Editing a minibinder against a GCN5-related N-acetyltransferase

The target is a GCN5-related N-acetyltransferase from Bacteroidota.

Target sequence: MNITIRKGVEADYPAIIELIHQFALYQKTPQSVTNSAEQMKADNNLFQCFVAVDDSNRIIGYAAWFFAYFSWTGKALYLDDLYVVESARGKSIGTRLLQTVIDHARGTNCVKVRWQVSNWNKPAIAFYRKMGALIDDVEMNCHFELRH

Starting binder sequence: SDKIVLDRMDMLEFAIDALAEVVVSEEGRALLQELEAIHATGEAPSAEELDRLIDRVARVRERDIAANEAAQRGSSRQ

Here is the predicted structure of the unmutated complex.
């Protein structure tokens, strides 16, 4: 299986939203997906992604990200999602997507790549720390739903 | 739920890349060869085996980063 990593484009969005739904099922929280391909197109100045594509031109993984600016540290790349379909796992595709994100952050003068990890996911936390990531475990996320 | 999903082969490959970026010691080069050989089998190490490998990578990587920084400071003092 030959895999290509490339930037995702609007024509990919229907396939990407399908993978987002598969990911939500994998996480056992399918009701959490309220986005759509139409919304992603409307917000394409914010939504960015890289896709992993097989030799049948099927999208088998994605990394969704956006640029952020943090007032104390400057420009960052925020990695929102990274997912590879179950049938394509164990082939280092996840690392190829992650490395593409990191390389893009370097090439666009970001000071860091940021993501989140659940506090119960001890193996992932240990891995990230051992690889040199800083884990900030004192600040909590606050959410305020906006009604329209 | 975690939105960044890496499997054990992903973690092994990332560790290989992270070590290769800084490696200067003989121990580091030997470890890199060992990791690449494991990766080349195409079979993920067990969770326990991977944890031991990642521990070794972290220690050697920290040492080789320090060695690189010390060499850089020594060059600056000429």
């Amino acid at each position: 299986m030959n895999i290509t990593i490339r930037k995702g484009v609007e024509a990919d969005y229907p396939a990407i939203i399908e993978l987002i739904h598969q990911f939500a099922l994998y996480q056992k929280t399918p009701q959490s997906v309220t986005n759509s391909a139409e919304q992603m197109k409307a917000d394409n100045n914010l939504f960015q992604c890289f896709v992993a594509v097989d030799d049948s031109n099927r999208i088998i993984g994605y990394a969704a990200w956006f640029f952020a600016y943090f007032s104390w540290t400057g420009k960052a790349l925020y990695l929102d999602d990274l997912y590879v379909v179950e049938s394509a796992r164990g082939k280092s595709i996840g690392t190829r997507l992650l490395q593409t994100v990191i390389d893009h952050a370097r090439g666009t003068n970001c000071v860091k790549v940021r993501w989140q990890v659940s506090n119960w996911n001890k193996p992932a936390i240990a891995f990230y720390r051992k690889m040199g990531a800083l884990i900030d475990d004192v600040e909590m996320n606050c959410h305020f739903e906006l009604r329209h | 739920s975690d939105k960044i999903v890496l499997d054990r082969m992903d973690m092994l490959e990332f560790a290989i890349d992270a070590l290769a970026e800084v490696v200067v010691s003989e121990e580091g080069r030997a470890l890199l060869q060992e990791l690449e050989a494991i990766h080349a089998t195409g079979e993920a190490p067990s969770a326990e085996e991977l944890d031991r490998l990642i521990d070794r990578v972290a220690r050697v990587r920290e040492r080789d980063i320090a060695a690189n920084e010390a060499a850089q400071r020594g060059s600056s003092r000429q």

All structures and outcomes here are computed predictions, and none has been checked by experiment.

What does I4F/D10E do to the starting binder, the first parent sequence?

Prediction: The design ranks worse. In the binder's opening loop, Phe4 keeps Ile4's contacts with target Leu79, Leu82 and Trp115 but trades Asp81 for Leu98. In helix 1, Asp10 hydrogen-bonds to the backbone of target Gly94 and Thr95, whereas the longer Glu10 holds only Gly94. Binder Lys3 also loses its salt bridge to target Asp81. Either edit could be responsible, and neither is kept.

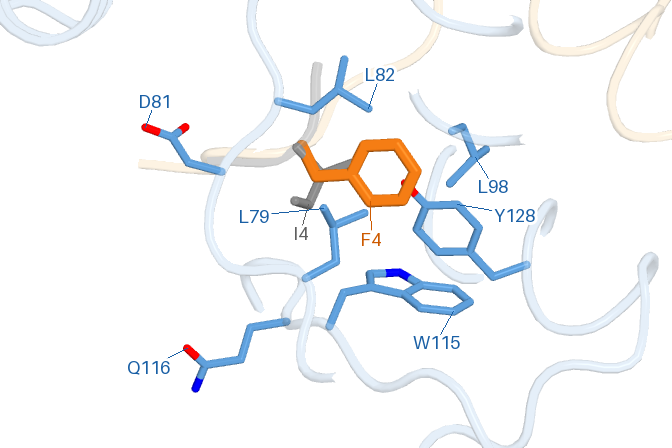
I4F among target Leu79, Leu82, Leu98 and Trp115, with the old side chain gray, the new one orange and target residues blue. In every panel, a dashed line is a polar contact in that particular model; the discussion ignores those that don't recur across predictions.

How does I4R fare at the same loop position?

Prediction: Predicted affinity decreases sharply, and the edit is dropped. The binder has no reliable placement, so its new contacts cannot be read. A likely reason is that the largely nonpolar surroundings of Ile4 offer little compensation for burying a charge.

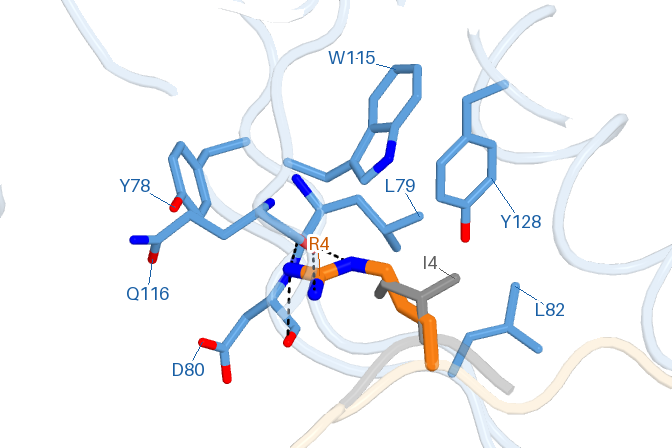
I4R with target Leu79, Asp80, Leu82 and Trp115.

What happens with D10V/M11R in helix 1?

Prediction: This pair ranks far worse and is discarded, with no dependable model of the complex. Valine cannot make the side-chain hydrogen bonds that Asp10 offers the target backbone, and arginine puts a charge where Met11 lies against target Phe127. Both are plausible costs, but the trial does not separate them.

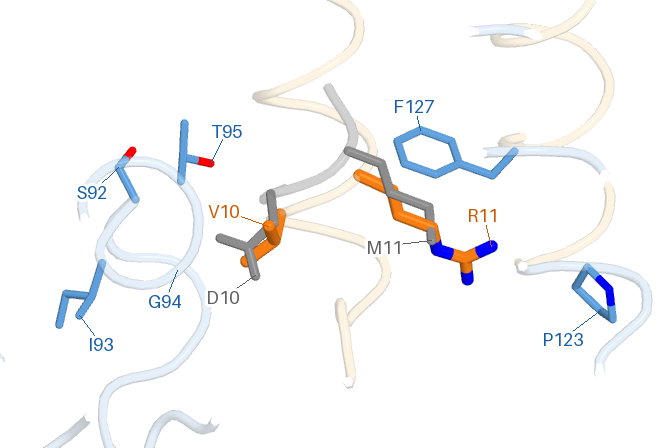
D10V/M11R with target Gly94, Thr95 and Phe127.

Does L6I, which exchanges one isomer for another in the opening loop, make a difference?

Prediction: The modelled interface deteriorates greatly, so Leu6 stays. Leucine touches target Leu82 and Gly94, while isoleucine meets Phe127 and Tyr128 instead. In binder helix 2, His39 also loses its hydrogen bond to target Ser92. Since both side chains are hydrophobic, shape is the probable cause: isoleucine branches closer to the backbone.

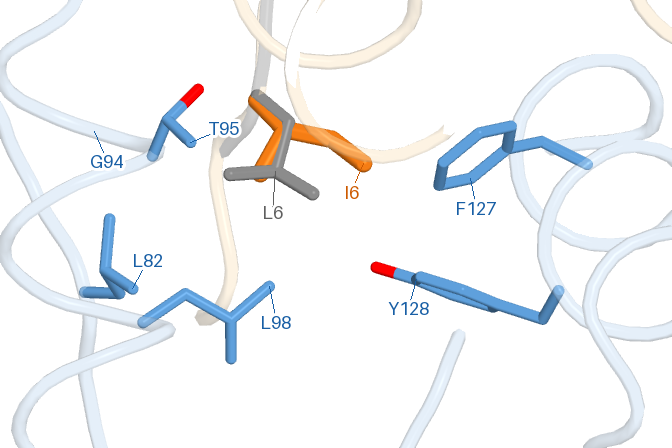
L6I with target Leu82, Gly94, Phe127 and Tyr128.

What comes of D17L/R61N, in helices 1 and 3?

Prediction: Predicted affinity increases, and both edits enter the parent sequence. Asp17 only grazes target Thr95, whereas Leu17 rests against Gln99. Arg61 has a marginal contact with target Met131, and Asn61 has no lasting partner, though binder Ile54 now reaches Met131. Leucine may supply useful packing along the glutamine side chain, but neither edit is tested alone.

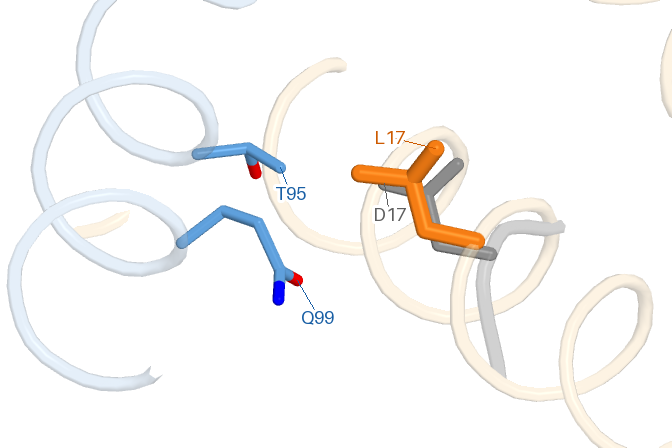
D17L with target Thr95 and Gln99.

How does the new parent sequence respond to A58L in helix 3?

Prediction: The variant is predicted to bind much more weakly and is set aside. Ala58 sits against target Lys130, which the larger leucine hardly touches. Binder Ala15 and Ile54 lose target Met131, and Leu17 loses target Gln99. Losses across both helices suggest that the added bulk shifts them away from a close fit.

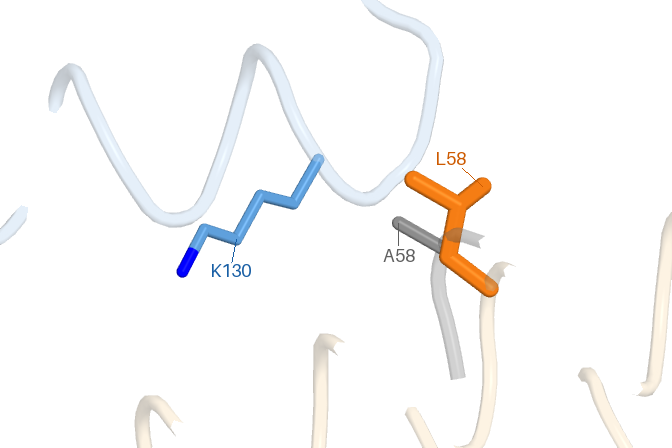
A58L with target Lys130.

What is the effect of E13L in helix 1?

Prediction: The modelled interface improves, and Leu13 is carried forward. Like the glutamate, it lies against target Ser92 and Thr95. The backbone of binder Met9 gains a hydrogen bond to Ser92, while binder Leu6 loses target Leu82. Leucine may cover these small, uncharged residues without the cost of stripping water from a carboxylate.

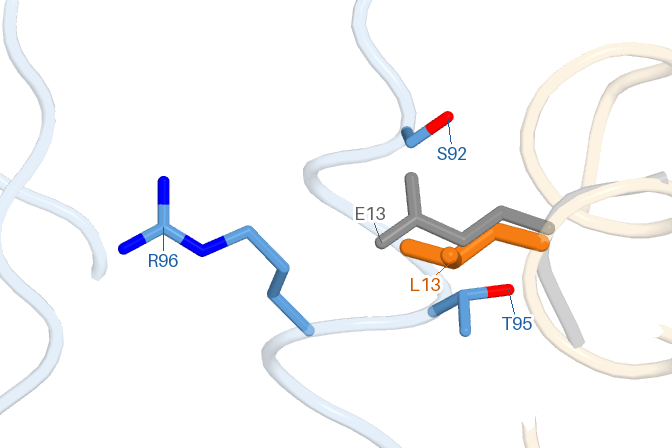
E13L with target Ser92, Thr95 and Arg96.

Where does M11W/L13D rank against the parent sequence?

Prediction: It ranks far worse, and neither edit survives. Trp11 keeps the contact with target Phe127 and adds Ala124, while Asp13 hydrogen-bonds to target Ser92 and Thr95. However, binder Met9 loses its backbone bond to Ser92, and binder Asp10 loses its packing against Ser92 and its bond to the target's Ile93 backbone. The new contacts may come at the expense of better ones, through either edit or both.

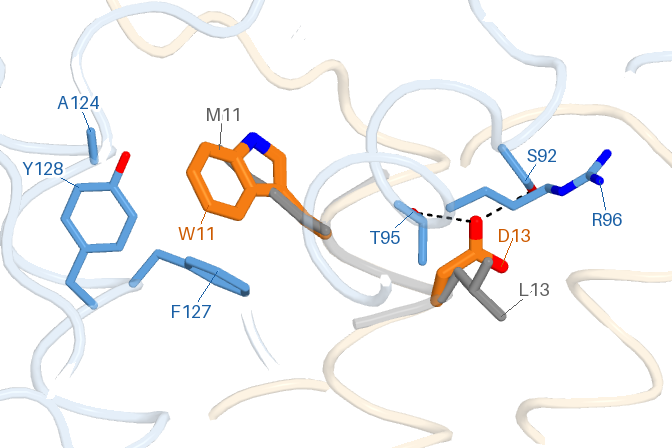
M11W/L13D with target Ser92, Thr95, Ala124 and Phe127.

What does S1G/E48A change?

Prediction: The ranking is about the same, and the parent sequence stands. At the binder's N-terminus, Ser1 leans on target Gln27, whereas Gly1 merely brushes Gln27, Ser118 and Trp120. Position 48, in helix 3, has no persistent target contact as either glutamate or alanine.

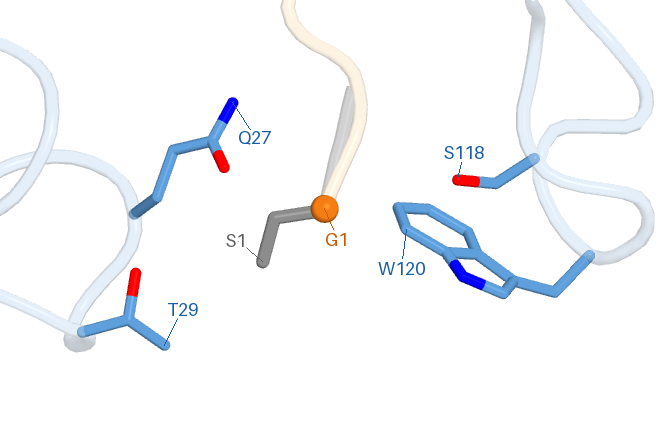
S1G with target Gln27, Ser118 and Trp120.

How does A18R in helix 1 turn out?

Prediction: The design is predicted to bind more tightly and becomes the parent sequence. Ala18 scarcely reaches target Met131, but Arg18 packs against it and hydrogen-bonds to target Gln99. The long stem and polar tip of arginine seem to suit this mixed surface. That apparently outweighs the like charge of nearby target Arg106, the lost salt bridge from binder Asp51 to target Lys130, and the lost packing of binder Asp2 against target Asn121.

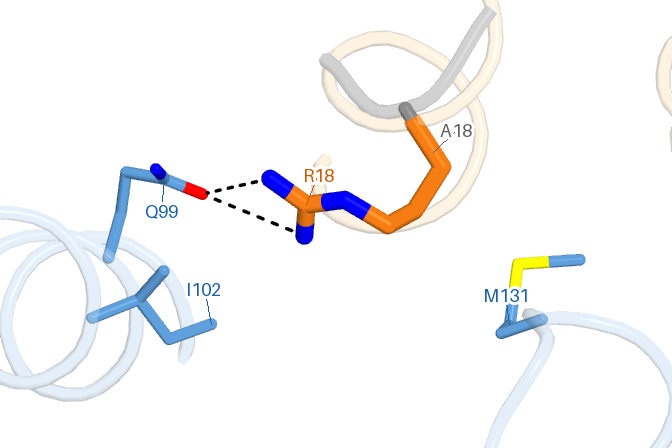
A18R with target Gln99, Ile102 and Met131.

What follows from M9N/E21H, both in helix 1?

Prediction: Predicted affinity decreases, and the pair is dropped. Asn9 preserves Met9's contacts with target Gly90 and Ser92 and adds a hydrogen bond to the Gly90 backbone. Glu21 forms a salt bridge with target Arg106, which His21 only skims. Binder Arg18 also moves its hydrogen bond from target Gln99 to the Met131 backbone. The missing salt bridge is a plausible cost, though the trial does not isolate it.

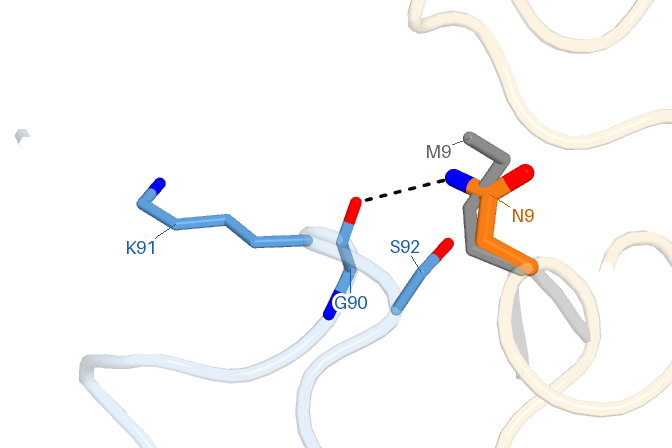
M9N with target Gly90, Lys91 and Ser92.

How does L13I compare with the parent sequence?

Prediction: The modelled interface deteriorates markedly, so leucine remains. Ile13 still meets target Ser92 and Thr95, but hydrogen bonds vanish from binder Met9 to target Ser92 and from binder Asp10 to target Ile93. Binder Arg18 again switches from target Gln99 to the Met131 backbone. Branching next to the backbone may disturb how helix 1 seats on the target.

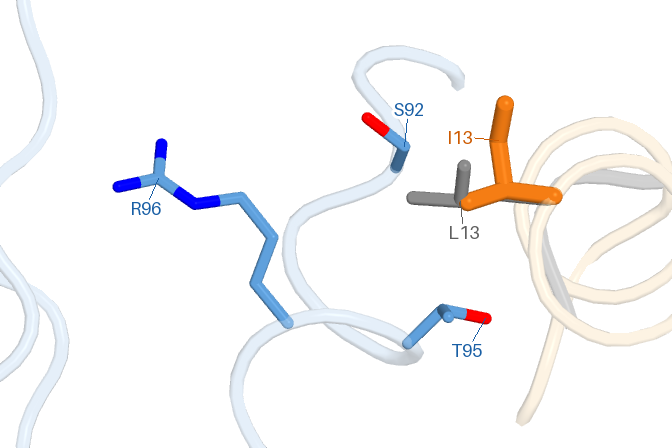
L13I with target Ser92, Thr95 and Arg96.

What does S1G/A71R do, with an edit toward each end of the binder?

Prediction: Predicted affinity is essentially unchanged, and the edits are not adopted. Gly1 again replaces serine's packing against target Gln27 with glancing contacts, and neither Ala71 nor Arg71 in helix 3 steadily engages the target. Both trials with Gly1 suggest that the serine side chain contributes little.

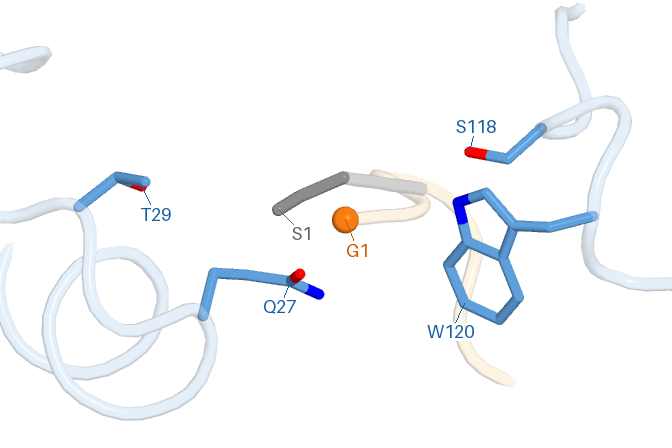
S1G with target Gln27, Thr29, Ser118 and Trp120.

What is the result of M11L in helix 1?

Prediction: The design ranks about level with the parent sequence, which keeps Met11. Both side chains lie against target Phe127, so a medium-sized hydrophobic residue appears sufficient for this aromatic ring.

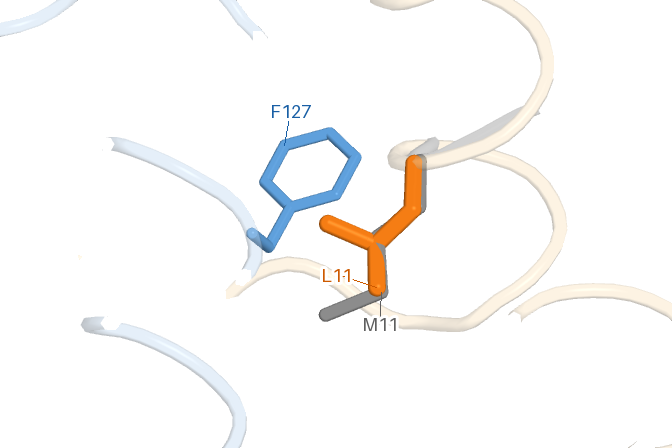
M11L with target Phe127.

What happens when L13G takes away a side chain in helix 1?

Prediction: The variant is predicted to bind more weakly and is not kept. Gly13 retains only a faint contact with target Thr95. Binder Asp10 loses target Ser92 and Ile93, and binder Phe14 loses Thr95, although binder Leu6 regains target Leu82. Lost packing and a more flexible helix could both contribute. The penalty is smaller than with isoleucine, suggesting that an ill-fitting side chain costs more here than an absent one.

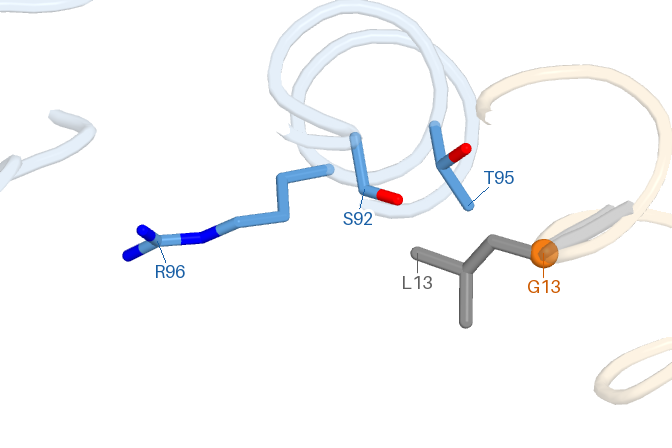
L13G with target Ser92, Thr95 and Arg96.

How does K3R fare in the opening loop?

Prediction: The modelled interface holds about steady, and Lys3 is retained. Arginine loses lysine's packing against target Phe23 but keeps the salt bridges to Asp80 and Asp81 and the backbone hydrogen bond to Leu82. The positive charge seems to matter more than which residue carries it.

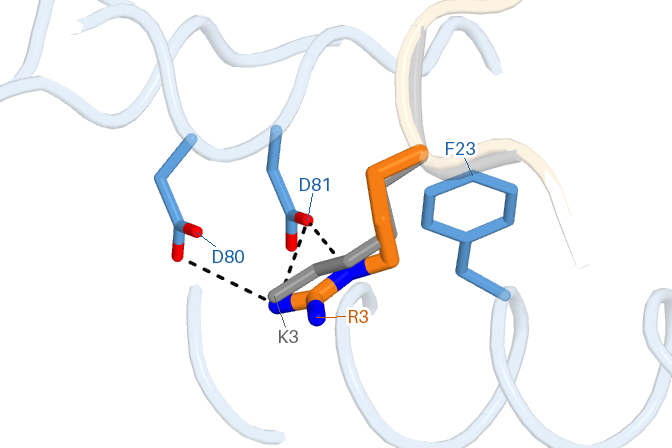
K3R with target Phe23, Asp80 and Asp81.

Which design ranks best overall?

The best carries E13L/D17L/A18R/R61N. It ranks far better than the starting binder, and its interface is predicted with confidence.

Final binder sequence: SDKIVLDRMDMLLFAILRLAEVVVSEEGRALLQELEAIHATGEAPSAEELDRLIDRVARVNERDIAANEAAQRGSSRQ

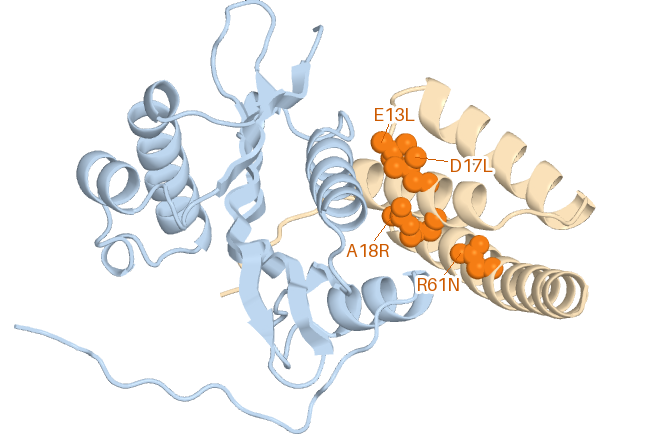
The whole final complex, with the target pale blue, the binder pale orange and the side chains that differ from the start as orange spheres.

What does this target want from a binder?

The predictions favor an opening loop that pairs its backbone with target Leu82, with Asp2 hydrogen-bonding to target Ser118 and Asn121 and a lysine or arginine at position 3 facing target Asp80 and Asp81. Ile4 and Leu6 supply hydrophobic shapes that none of the tested designs improves on by replacing them.

In helix 1, they favor Asp10 against the target backbone from Ile93 to Thr95, methionine or leucine at 11, and leucine at 13. Phe14, never edited, sits among target Leu98, Ile102, Phe127 and Met131. Farther along, the best design uses Leu17 and the long, polar-tipped Arg18 to reach target Gln99, and the acidic Glu21 to pair with target Arg106. In helix 3, Ile54, Val57 and a small Ala58 cover target Lys130 and Met131.

The predictions argue against arginine at binder position 4, isoleucine at 6 or 13, glycine at 13 and leucine at 58. Phe4, Asn9, Glu10, Val10, Arg11, Trp11, Asp13 and His21 appear only in pairs that rank worse, so their individual costs are uncertain. Hydrophobicity alone is a poor guide here, since even exchanging leucine for isoleucine can greatly reduce predicted affinity.